# Designing a minibinder against a Roseimaritima Hpt domain protein

Target sequence: MNEHQKNRFSAALRRLAGDTDLLCCMASMVASDAEEVLAKLTRAIEAGDTASVSVTAHQLKGMLSTFETDSPVTELQELIDAARRHDAEATREQFQSLEPQLSELLAEISALQQRV

Starting minibinder: DEEEDEDDDGRRKRAYKEIVRDVFAYFYYRYYYNYDDDDDADEDYEELLEANIEEAEDDDDILELFYRLFGGGNSKAYRRFRKLIYLIRRRRRQ

Predicted structure:
Amino acid sequence: MNEHQKNRFSAALRRLAGDTDLLCCMASMVASDAEEVLAKLTRAIEAGDTASVSVTAHQLKGMLSTFETDSPVTELQELIDAARRHDAEATREQFQSLEPQLSELLAEISALQQRV
Amino acid sequence: DEEEDEDDDGRRKRAYKEIVRDVFAYFYYRYYYNYDDDDDADEDYEELLEANIEEAEDDDDILELFYRLFGGGNSKAYRRFRKLIYLIRRRRRQ
Repeated sequence: MNEHQKNRFSAALRRLAGDTDLLCCMASMVASDAEEVLAKLTRAIEAGDTASVSVTAHQLKGMLSTFETDSPVTELQELIDAARRHDAEATREQFQSLEPQLSELLAEISALQQRV
Repeated sequence: DEEEDEDDDGRRKRAYKEIVRDVFAYFYYRYYYNYDDDDDADEDYEELLEANIEEAEDDDDILELFYRLFGGGNSKAYRRFRKLIYLIRRRRRQ
């Protein structure tokens, strides 16, 4: 990990007792797993399936909490809440704002496994 | 209130158990989370984990706890979990 990456994920590293190899090992699992879950969430949003949005957003929030406990992970709770009240338009609007930030976080996590 | 006279060995054991808790949580949400607002399953999971993780003395105990919590139906999840637990153990012993 370079210094930028260590600063970006400093809180996650502290929770892992500074173990950069462990963080990178977890990143290799989370990068592919979270892409699958984000794709499922996207499809649920597009379908207006608020039950699926609620489950999938909660799953994604828990999976990403290893790496980030602040924004954009905390905003997944707003999405979950809107889905639980069956407000499909609110979920779509909130996801439109949130999705670019989640994609950036996933790219940052994926970059932890890139050692060429 | 509380007297804090914990040595470095006690701090490392708490840090180890916190890391293992975080690894359990990831696997719970990735592979075993089952949404139900009217269900206390998450609370039951947390109670079983907390009751047993403090008694775990080595990684075999941790792997046994994984089996008791989640069963043996998902070999991919088990192999990934096992890999992480062995990585954590190697770092502690060095």

Nothing here was tested at the bench: all structures and effects on binding are model predictions.

## Helix 1 and the adjoining loop

Step 1 substitutes R30→Y + L87→R in the binder, and the modelled interface deteriorates. On helix 1, R30 forms salt bridges with target D33 and E36, which tyrosine cannot keep, though it adds packing on target V37. On helix 4, arginine at 87 retains target C25 but leaves L22. Lost charge pairing is a plausible cause, but either substitution could be responsible. The starting design remains the parent sequence.

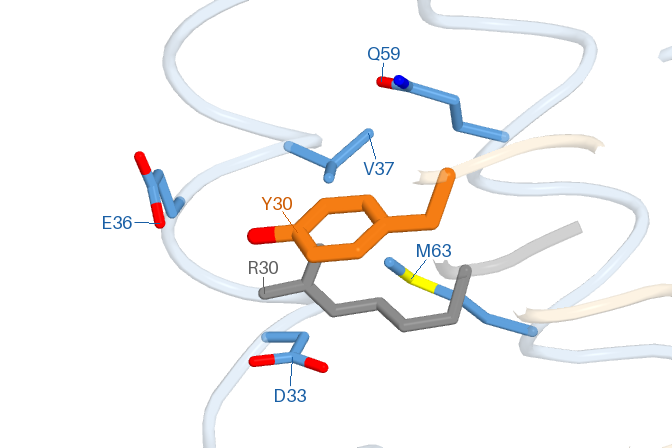
R30→Y beside target D33, E36, V37, Q59 and M63, with the old side chain gray, the new one orange and target residues blue. Dashes in these pictures mark polar contacts in a single prediction; only those that persist from model to model count as bonds in the text.

Step 2, Y29→N + Y35→E, leaves predicted affinity about the same, and is not kept. N29 trades a backbone hydrogen bond with target Q59 for a hydrogen bond to H58, while binder Y33 loses its own bond to that histidine. In the loop, E35 gives up packing on target V55. Neither replaced tyrosine seems essential.

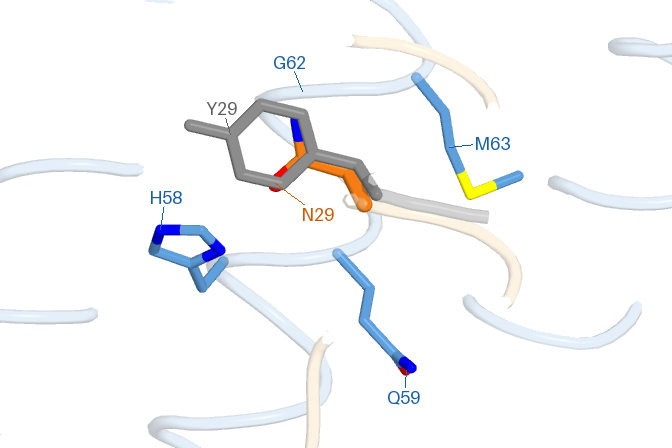
Y29→N with target H58, Q59, G62 and M63.

With Y26→M + Y29→A in step 3, the modelled interface holds level, so the parent sequence stays. Methionine loses the tyrosine's hydrogen bond to target D33 and its packing on M63, but keeps V30 and reaches the target's M26. Even alanine at 29 still touches target G62, suggesting that a large side chain is optional there.

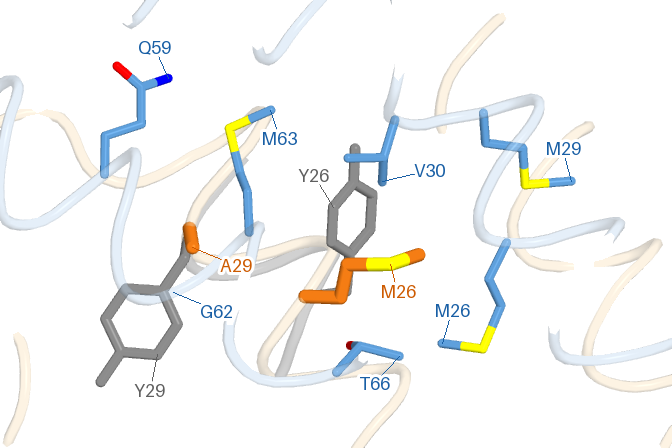
Y26→M + Y29→A with target M26, M29, V30, G62 and M63.

Step 4, E18→R + N34→G, gives a better predicted binder and becomes the parent sequence. Position 18, on helix 1, has no lasting target contact before or after, and G34 only grazes target V55. Glycine may let the loop bend more comfortably, but the contacts do not explain the gain.

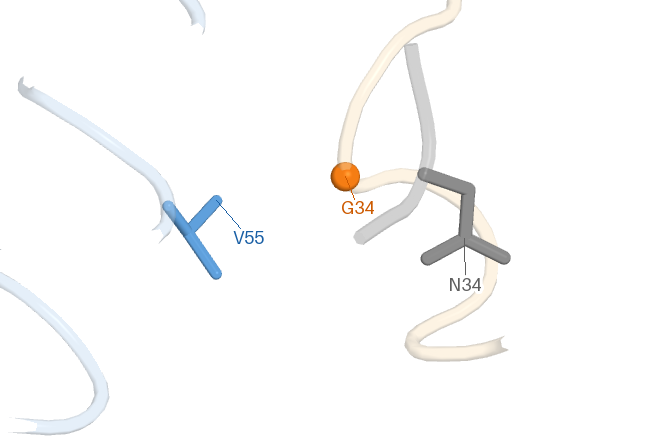
N34→G near target V55.

Step 5 tries Y33→L + R80→K; predicted affinity is lower, and the pair is dropped. Leucine keeps packing on target H58 and Q59 but loses V55 and the hydrogen bond to H58. On helix 4, the shorter lysine keeps neither arginine's salt bridge to target D33 nor its packing on M29. Binder L84 and L87 also lose packing, so the damage may extend along that helix.

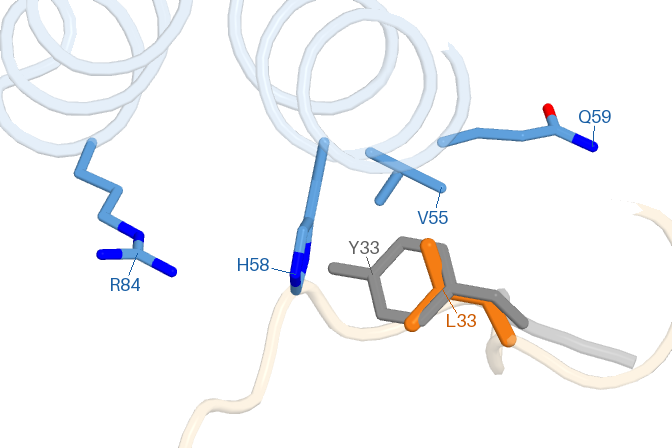
Y33→L with target V55, H58, Q59 and R84.

## Around target R15, L16 and V55

After D22→E + D39→E in step 6, the modelled interface improves, and both substitutions are carried forward. On helix 1, D22 only brushes target R15, whereas E22 packs against R15 and L16. In the loop, E39 comes just within reach of target R84. Each adds a methylene without changing charge, so extra reach toward these arginines is a reasonable explanation.

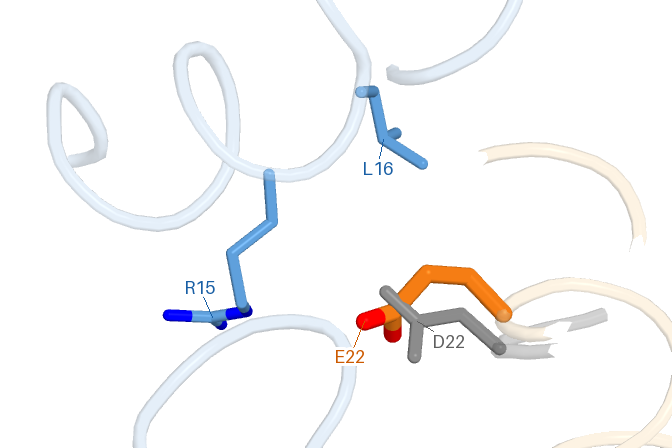
D22→E with target R15 and L16.

Step 7 brings K13→L + I19→S to helix 1. Predicted affinity is higher, making this the new parent sequence. Position 13 stays off the interface. I19 packs on target L16 and A17, while serine instead hydrogen-bonds to the L16 backbone. Binder E22 also gains a hydrogen bond to target T66, and binder V23 settles against L22. The smaller side chain may let the helix sit more snugly, though L13 could contribute too.

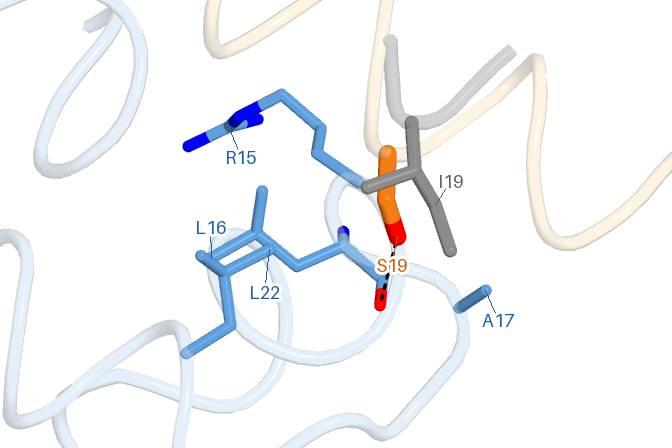
I19→S with target R15, L16, A17 and L22.

Step 8, Y35→P + K83→R, yields a better predicted binder and is adopted. Y35 no longer holds a target contact in the parent sequence, and proline only skims target V55; position 83, on helix 4, engages nothing with either side chain. Binder Y29 gains packing on target H58 as Y33 leaves Q59. Proline might stiffen the loop usefully, but these small shifts establish no cause.

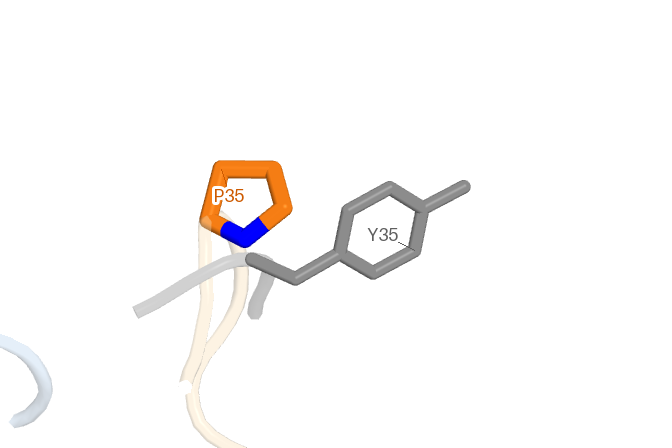
Y35→P, with no target residue close enough to be drawn.

## Target L22 and the supporting helices

In step 9, V23→I + I88→A makes the modelled interface deteriorate sharply, and is discarded. I23 keeps target L22 and adds M26, but alanine at 88, on helix 4, barely reaches the L22 that isoleucine covers. Binder L87 loses L22 as well. Uncovering this hydrophobic residue could be costly, as could extra bulk at 23.

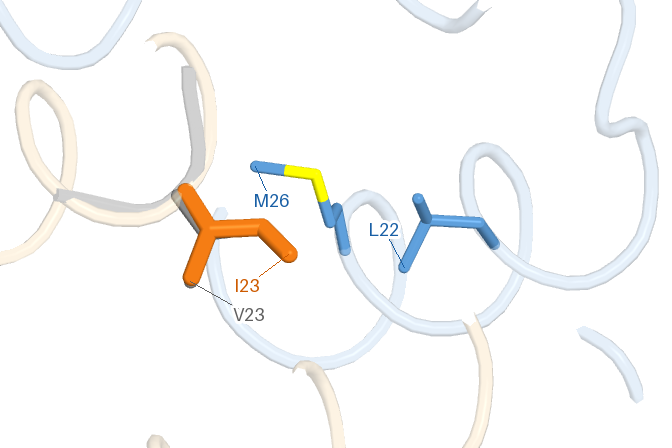
V23→I with target L22 and M26.

Step 10, D44→A + R68→E, is a far poorer predicted binder and is not retained. These positions, on helices 2 and 3, have no persistent target contact in either design, so the interface offers no explanation. Altered charges may disturb the binder's own fold.

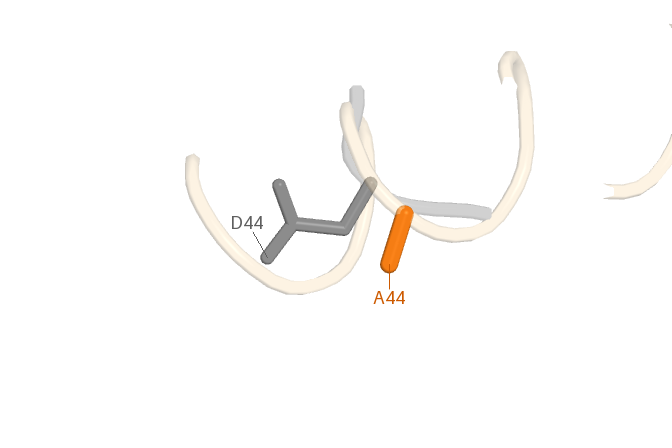
D44→A, with no target residue within drawing range.

Predicted affinity is much lower with A15→G + L87→I in step 11, and the parent sequence stands. The contacts say little: position 15 still grazes target A17, and I87 packs on target D21, L22 and C25 as leucine does. Glycine and β-branched isoleucine both favor helices less than the residues they replace, which may weaken helices 1 and 4.

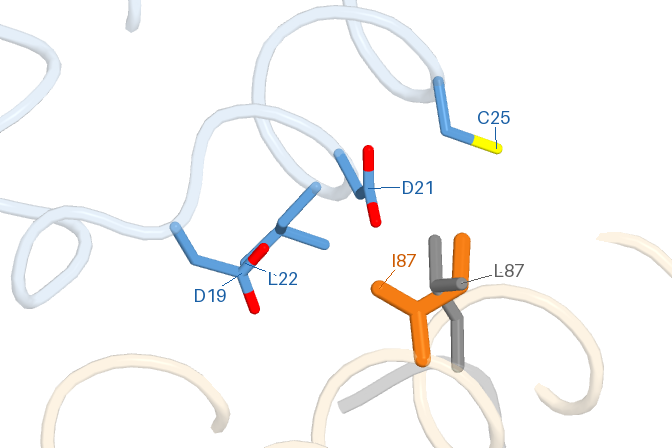
L87→I with target D19, D21, L22 and C25.

Step 12 pairs V23→I + Y67→R; the modelled interface deteriorates greatly, and the pair is rejected. Position 23 still packs on target L22, and position 67, on helix 3, never engages the target. Elsewhere, binder E22 loses target T66, D37 loses packing on S54, and L84 leaves C25. Both designs carrying I23 fare badly, which casts suspicion on it without isolating it.

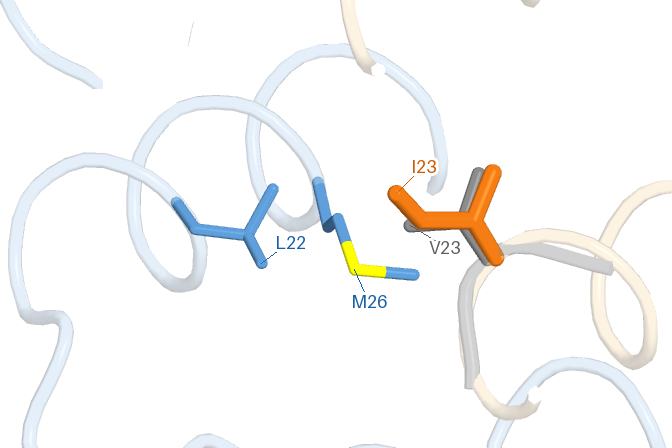
V23→I beside target L22 and M26.

With K17→R + N74→S, step 13 is a much poorer predicted binder and is set aside. Neither K17, on helix 1, nor N74, in a loop, holds a target contact in the parent sequence. The variant cannot be placed reliably on the target, so its contacts are unknown and the loss is unexplained.

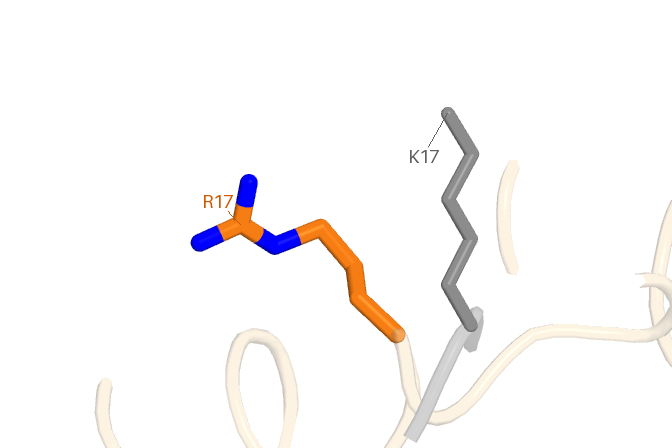
K17→R, with the variant laid onto the earlier design's pose and no target residue near enough to draw.

## The polar edges of the interface

Step 14, Y29→L + D37→S, leaves predicted affinity far lower and is not kept. Leucine preserves the tyrosine's contacts with target H58, Q59 and G62. In the loop, however, D37 hydrogen-bonds to target S54, packs on S54 and V55, and forms a salt bridge with R84; serine loses all of this. Since position 29 tolerates other replacements, the missing carboxylate is the likelier cause.

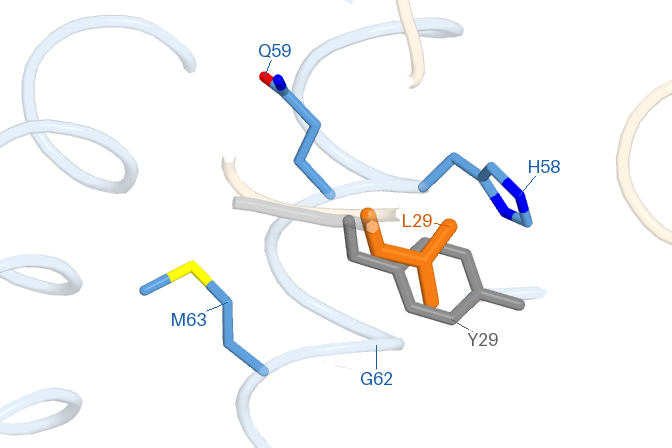
Y29→L with target H58, Q59, G62 and M63.

Under R18→K + E22→G in step 15, the modelled interface deteriorates severely, so the parent sequence is unchanged. In that sequence, R18 now lies against target R15 and A17, while E22 packs on R15 and L16 and hydrogen-bonds to T66. The variant has no dependable binding pose. Glycine removes the glutamate side chain and may loosen helix 1, though lysine's share is unknown.

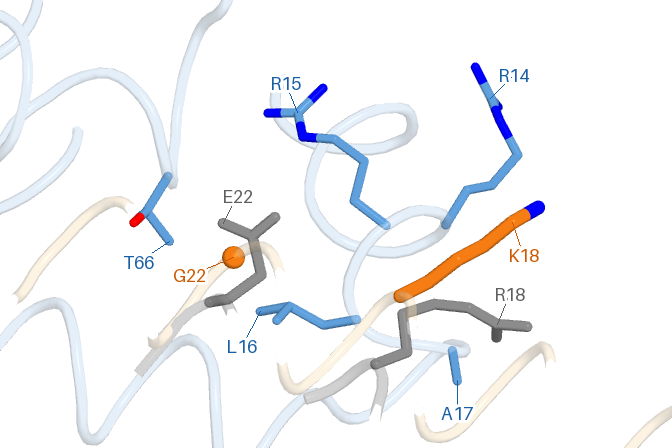
R18→K + E22→G with target R14, R15, L16, A17 and T66.

Step 16, Y29→F + L87→M, is about as good a predicted binder as the parent sequence, which is retained. Phenylalanine keeps the contacts with target H58, Q59 and G62, so the hydroxyl appears dispensable. Methionine holds target C25 but loses D21 and L22, suggesting that position 87 need not cover L22 itself.

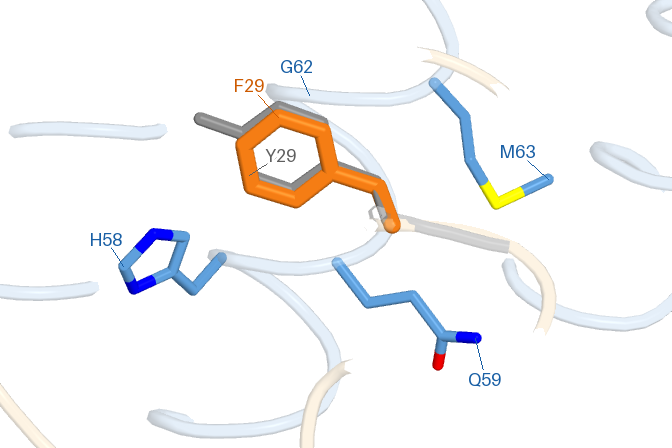
Y29→F with target H58, Q59, G62 and M63.

Step 17 combines D37→S + R91→H. Predicted affinity is lower, and neither substitution is kept. Serine again abandons target S54, V55 and R84. On helix 4, histidine keeps target D19 and hydrogen-bonds to the A17 backbone, but loses arginine's salt bridge with D21. Binder R90 takes up that pairing, perhaps cushioning the loss. The repeated decline with S37 supports a role for the aspartate, although it is never replaced alone.

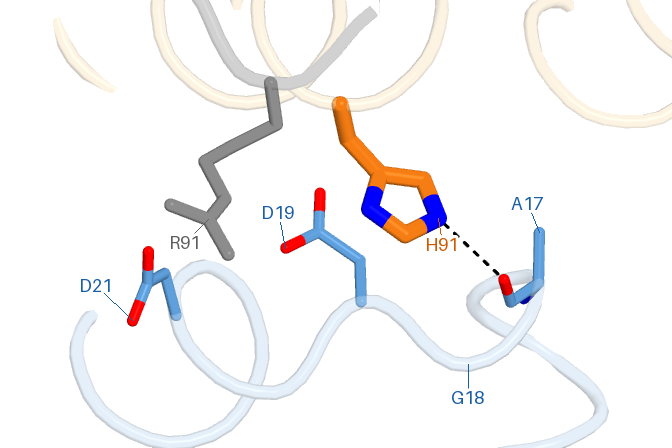
R91→H with target A17, G18, D19 and D21.

## What this target wants from a binder

The best design comes from step 8 and is a far better predicted binder than the start, with a confidently modelled interface. It carries K13→L + E18→R + I19→S + D22→E + N34→G + Y35→P + D39→E + K83→R.

Final sequence: DEEEDEDDDGRRLRAYKRSVREVFAYFYYRYYYGPDDDEDADEDYEELLEANIEEAEDDDDILELFYRLFGGGNSKAYRRFRRLIYLIRRRRRQ

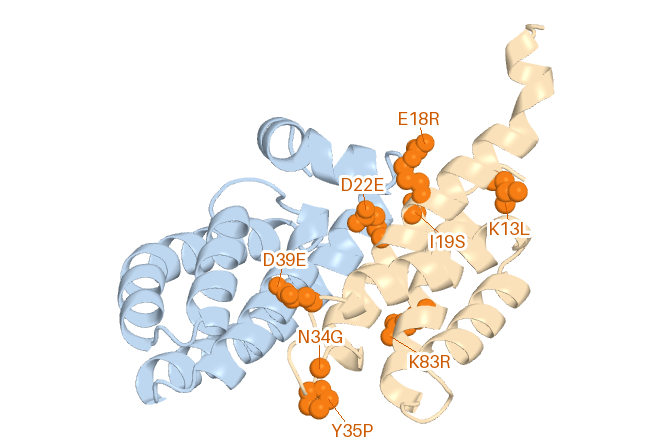
The whole final complex, with the target pale blue, the binder pale orange and side chains that differ from the start as orange spheres.

The predictions favor a hydrophobic center, with binder V23, Y26, F27, L84, L87 and I88 covering target L22, C25, M29, V30 and M63. Around it they favor complementary charges: binder R30 and R80 at target D33, R30 also at E36, R91 at D21, and acidic D37 and E39 at target R84.

On helix 1, the preferred design uses a small serine at 19 to bond with the target L16 backbone, and a long glutamate at 22 to reach R15, L16 and T66. In the loop, Y33 lies on target V55 and H58, followed by glycine and proline. Position 29 is permissive, and methionine appears acceptable at 26 and 87.

Because substitutions come in pairs, individual blame remains an inference. Still, the predictions argue against removing the salt bridges, enlarging V23, shrinking Y33 or I88, putting arginine or isoleucine at 87, and placing glycine in helix 1. They also favor caution away from the interface, where changing residues that make no target contact can greatly lower predicted affinity.